Substitutions in an antibody Fv against a PadR family regulator

The target is a PadR family transcriptional regulator, possibly a single domain of it, with this sequence: MDDLTGLQRDLLFAVAGQDDPHYLAIKQDLQAYYEKAIYNGHDREFRTRRLFPNLDTLIEKELVERERRGQDMDRYHVTDEGYRVIDERHAWERERVDR

Its site combines a partly hydrophobic helical surface with loops carrying acidic and basic side chains. The binder is an antibody Fv that starts as: VH: DVQLQESGPSLVKPSQTLSLTCSVTGDSITFSKSSWIRKFPGNRLEYMGYVFHYGHTNYNPSLKSRISITRDTSKNQYYLDLNSVTTEDTATYYCANSRSGYWGQGTLVTVSA VL: DIVLTQSPATLSVTPGNSVSLSCRASQSVLDSLHWYQQKSHESPRLLIKAASTRLSGIPSRFSGSGSGTDFTLSINSVETEDFGMYFCQQYYGGIYTFGGGTKLEIK

The structures and effects described here are computed predictions, not measurements, and real binding may differ. Numbering runs sequentially along each chain, without an antibody scheme. Binder residues are marked heavy-chain or light-chain, and unmarked residues belong to the target. Each mutant is made from the best design so far, called the parent sequence, and compared with it.

The binder is first changed by heavy-chain R99K and light-chain D31I. What follows for predicted binding is a large impairment. In the parent sequence, the arginine hydrogen-bonds to Y83 and the aspartate forms salt bridges with R69 and R75. The mutant cannot be placed reliably on the target. Lost charge pairing is a plausible cause, but either substitution could be responsible.

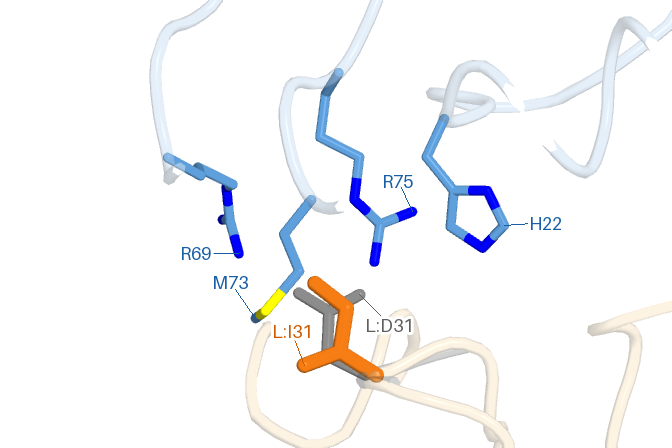
Light-chain D31I is overlaid on the earlier pose, with the old side chain gray, the new one orange, and target H22, R69, M73 and R75 blue. Only one of the repeated predictions is pictured each time, with dashes for its possible hydrogen bonds; some don't hold up in repeat predictions, and the text doesn't count them.

With heavy-chain F31L, the modelled complex seems much more tightly bound. Leucine keeps the phenylalanine's hydrophobic contacts with F13 and I86 but leaves H90. Meanwhile, heavy-chain Y54 settles against D10 and light-chain L30 against H22, suggesting that the benefit comes from how the wider interface sits. This mutant becomes the parent sequence.

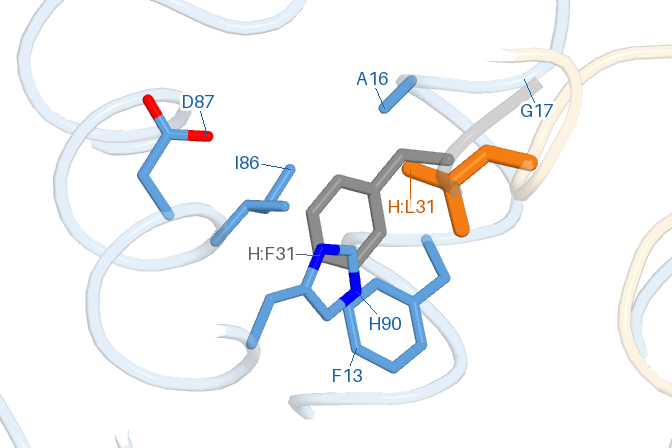
Heavy-chain F31L is shown with target F13, I86 and H90.

For this binder, heavy-chain Y54F with light-chain Y92P is predicted to hinder binding. Without its hydroxyl, the heavy-chain ring loses a hydrogen bond to D10 and lies against F13 and E93. The proline keeps the light-chain tyrosine's contact with L24 but trades H22 for Q28, and the Fv moves. Either loss could matter, and neither substitution is kept.

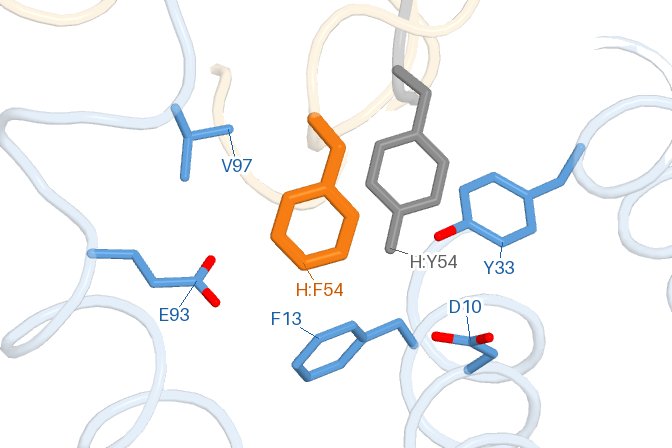
Heavy-chain Y54F is shown with target D10, F13, Y33 and E93.

Next to the parent sequence, the mutant with heavy-chain S32Y and light-chain G93F is expected to bind worse. The original residues only graze G17 and Q28, respectively. The tyrosine finds no lasting partner, while the phenylalanine rests on Q28 and D29. The added bulk may be what repositions the Fv, separating heavy-chain L31 from F13 and I86 and breaking the salt bridge between heavy-chain K33 and D29. Both substitutions are dropped.

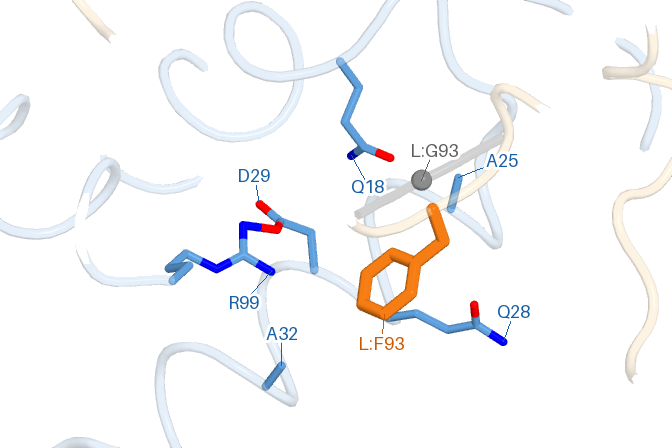
Light-chain G93F is shown near target Q28 and D29, with the old binder overlaid on the new pose.

Heavy-chain S98L comes next, and the prediction is a large impairment. The serine has no consistent contact, and leucine only brushes D19. The Fv reorients, gaining hydrogen bonds to Q18 and D29 but losing contacts with F13 and Y33, apparently a poor exchange. The parent sequence stands.

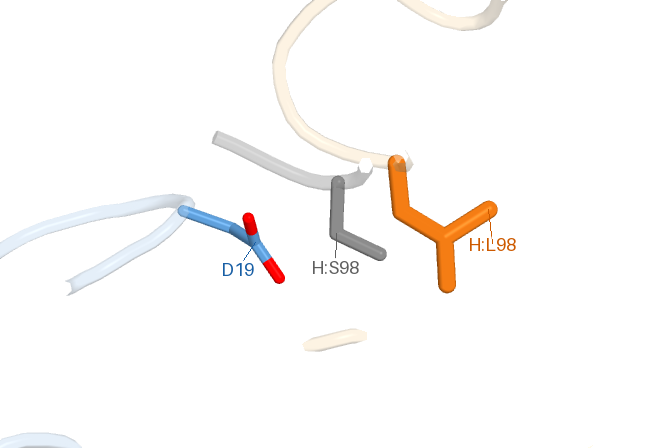
Heavy-chain S98L is shown with target D19.

Heavy-chain R99F is evaluated, and the result is predicted to be about as tight a binder as the parent sequence. Arginine hydrogen-bonds to the A16 backbone and lies along G17 and Q18, whereas phenylalanine leans on D19. Gains and losses across the interface seem to cancel, and the arginine stays.

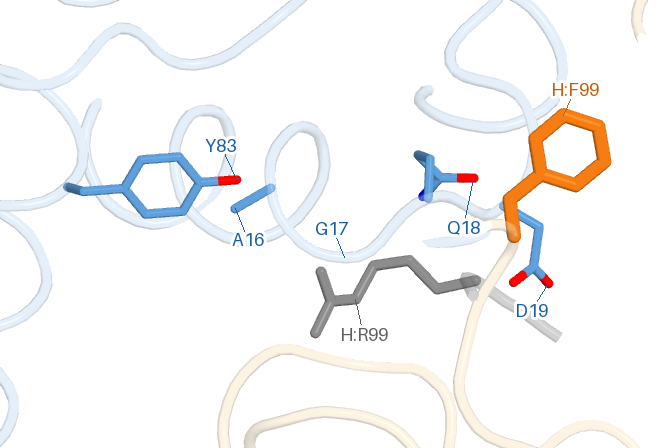
Heavy-chain R99F is shown with target A16, G17, Q18 and D19.

The binder is changed by heavy-chain S98L and light-chain Y91D, and predicted binding is enhanced. Leucine now rests against D19, where serine offered no stable contact. The aspartate gives up the tyrosine's hydrogen bond to R75, bonds to H22 through its backbone, and sits against D20 despite their like charges. Since the leucine alone fares badly, its effect appears to depend on the light-chain change. Both enter the parent sequence.

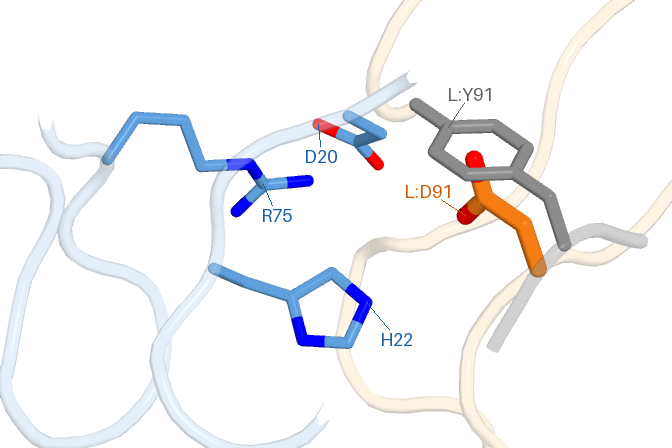
Light-chain Y91D is shown with target D20, H22 and R75.

With heavy-chain L31Y, the modelled complex seems about as tightly bound. Both side chains contact I86 and H90, and tyrosine adds hydrogen bonds to D87 and H90. These may only repay the cost of taking polar groups out of water. Leucine is retained.

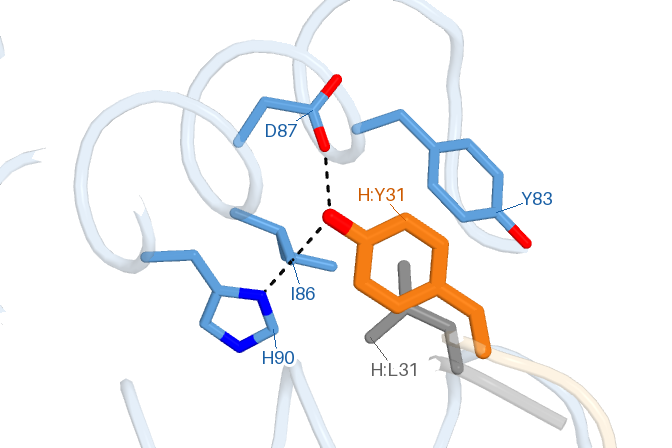
Heavy-chain L31Y is shown with target Y83, I86, D87 and H90.

For this binder, light-chain L30Y with light-chain Y92D is expected to hinder binding severely. The leucine had rested on D72 and M73, and the original tyrosine on L24. No dependable arrangement emerges for the mutant. A carboxylate should suit hydrophobic L24 poorly, although the substitutions cannot be judged separately. Neither is kept.

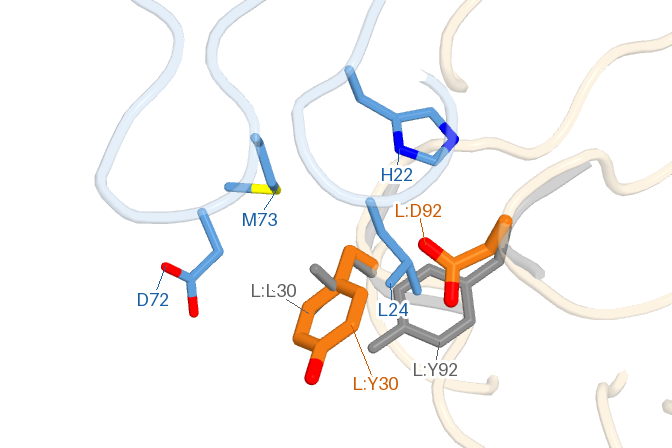
Light-chain L30Y and Y92D are overlaid on the earlier pose beside target H22, L24, D72 and M73.

Compared with the parent sequence, the light-chain S52A mutant is predicted to bind about equally well. Serine just reaches R69, and alanine has no persistent contact, so this hydroxyl probably contributes little. The serine remains.

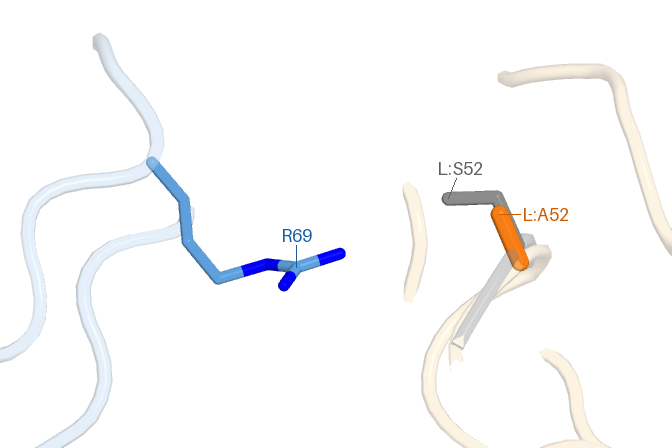
Light-chain S52A is shown with target R69.

For heavy-chain F52Y with light-chain Y92A, the prediction is a large impairment. The phenylalanine had fitted against A14 and G17, where an extra hydroxyl might lack room, and alanine removes the ring that covered L24. Both explanations are tentative because the mutant has no trustworthy placement. It is set aside.

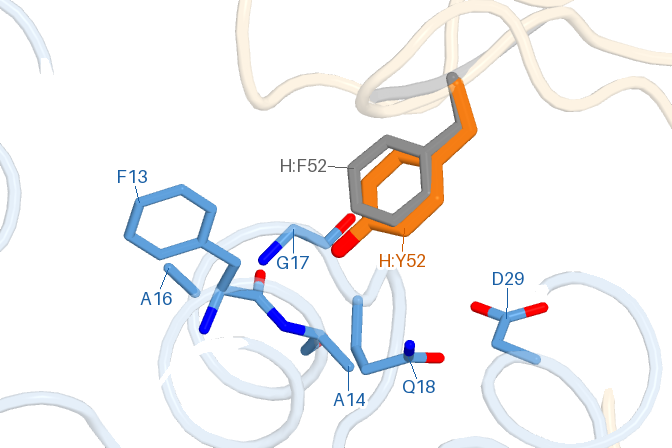
Heavy-chain F52Y is overlaid on the earlier pose near target A14, G17 and D29.

Heavy-chain Y50S and light-chain K49R are evaluated together, and computed binding is about as tight as for the parent sequence. Serine loses the tyrosine's hydrogen bond to D29, while arginine preserves the lysine's bond to the D19 backbone. A new bond from the light-chain G94 backbone to Q28 may compensate. Neither substitution is carried forward.

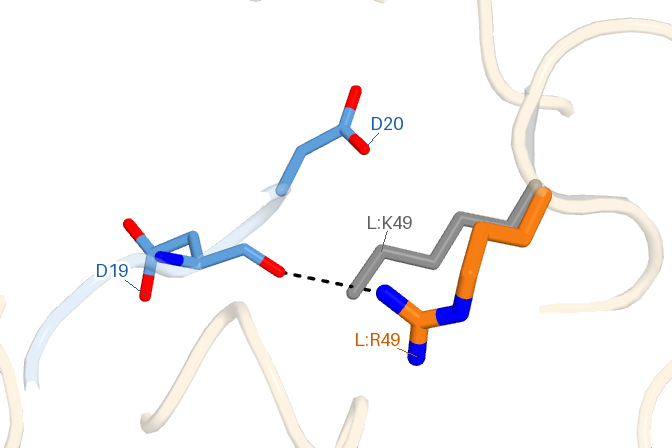
Light-chain K49R is shown with target D19 and D20.

The binder is changed by light-chain Y92L alone, and a large impairment of predicted binding follows. Tyrosine lies against L24, but with leucine no reliable complex emerges. Hydrophobic character alone appears insufficient here, and tyrosine stays.

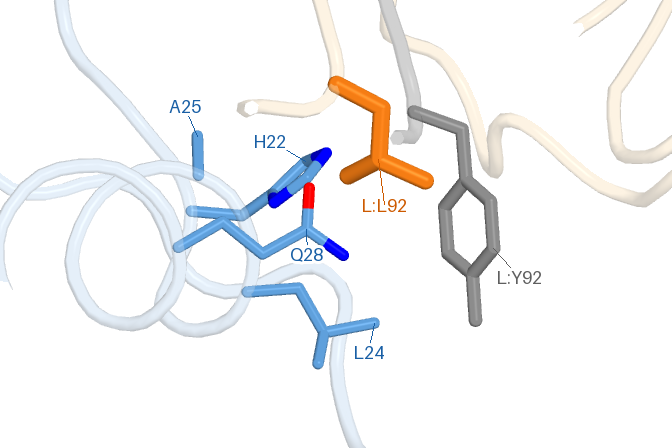
Light-chain Y92L is shown with target H22, L24, A25 and Q28.

With light-chain Y92I, the modelled complex seems much more loosely bound. Isoleucine keeps the L24 contact and adds A25 and Q28, so local contacts do not explain the result. Light-chain H34 and light-chain D91 lose interactions with D20, hinting that the tyrosine helps position its neighbours. The parent sequence is unchanged.

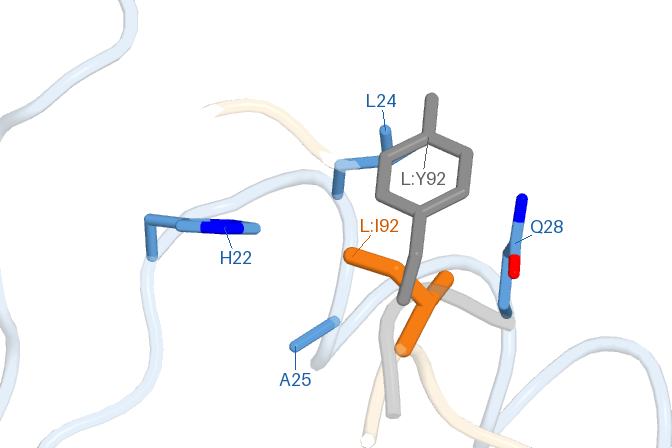
Light-chain Y92I is shown near target L24, A25 and Q28, with the old binder overlaid on the new pose.

For this binder, heavy-chain H53F with light-chain D91M is predicted to help binding. Phenylalanine extends the histidine's contact with F13 to A14 and Y33. Methionine keeps the backbone bond to H22 and lies across D19 and D20 without the aspartate's negative charge. Better hydrophobic coverage and relief of repulsion may each contribute, though neither is isolated. Both substitutions join the parent sequence.

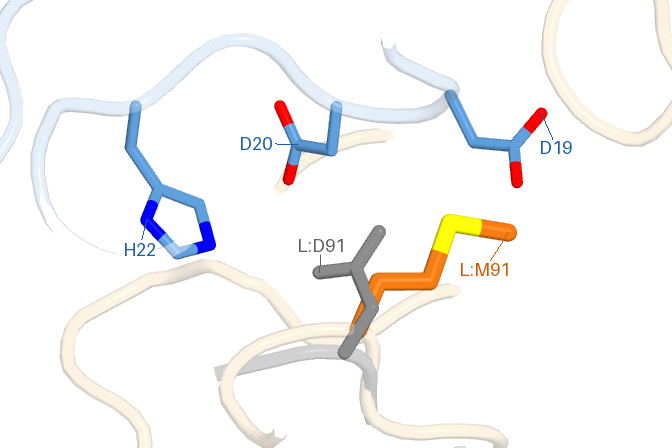
Light-chain D91M is shown with target D19, D20 and H22.

Next to the parent sequence, the mutant with light-chain S52I and light-chain Y96I is expected to bind worse. The first isoleucine skims R69 just as serine does. The second forfeits the tyrosine's hydrogen bond and close contact with D19, making it the likelier cause, though it is not tested alone. Neither is kept.

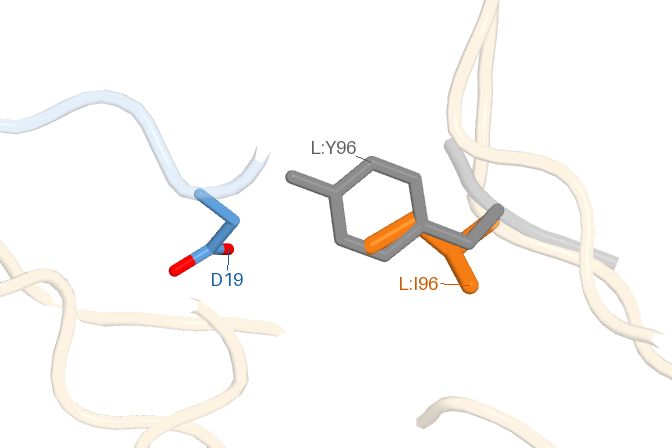
Light-chain Y96I is shown with target D19.

The best design carries heavy-chain F31L, H53F and S98L, plus light-chain Y91M, reached by way of aspartate. It is predicted to bind far better than the starting Fv, and its interface is modelled with confidence. Its sequence is: VH: DVQLQESGPSLVKPSQTLSLTCSVTGDSITLSKSSWIRKFPGNRLEYMGYVFFYGHTNYNPSLKSRISITRDTSKNQYYLDLNSVTTEDTATYYCANLRSGYWGQGTLVTVSA VL: DIVLTQSPATLSVTPGNSVSLSCRASQSVLDSLHWYQQKSHESPRLLIKAASTRLSGIPSRFSGSGSGTDFTLSINSVETEDFGMYFCQQMYGGIYTFGGGTKLEIK

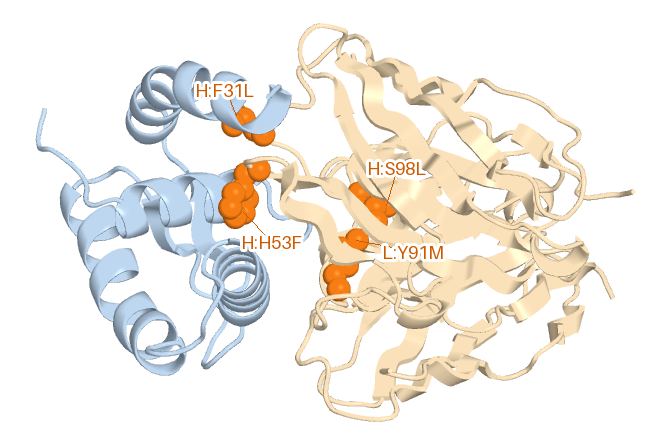
The final complex shows the target in pale blue and the binder in pale orange, with side chains that differ from the start as orange spheres.

On the helical surface around F13, A14, Y33 and I86, the predictions favor hydrophobic and aromatic side chains. Leucine outperforms phenylalanine at heavy-chain position 31, although tyrosine matches leucine in a later background, so size alone is not the rule. Heavy-chain F52 and heavy-chain F53 cover the adjoining surface, flanked by heavy-chain Y54 bonding to D10 and heavy-chain K33 pairing with D29.

At the acidic D19 and D20 loop, the favored design offers uncharged packing from heavy-chain L98 and light-chain M91, with a hydrogen bond from light-chain Y96. That leucine is favored only alongside a change at light-chain position 91. The basic R69 and R75 are met by acidic light-chain D31, and L24 by light-chain Y92, where every mutant lacking the tyrosine fares worse.

The predictions argue most clearly against replacing light-chain Y92. With less certainty, because the evidence comes from paired substitutions, they also disfavor removing the polar partners of D10, D19, R69 and R75, leaving a negative charge beside D20, and adding bulk at heavy-chain S32 or light-chain G93.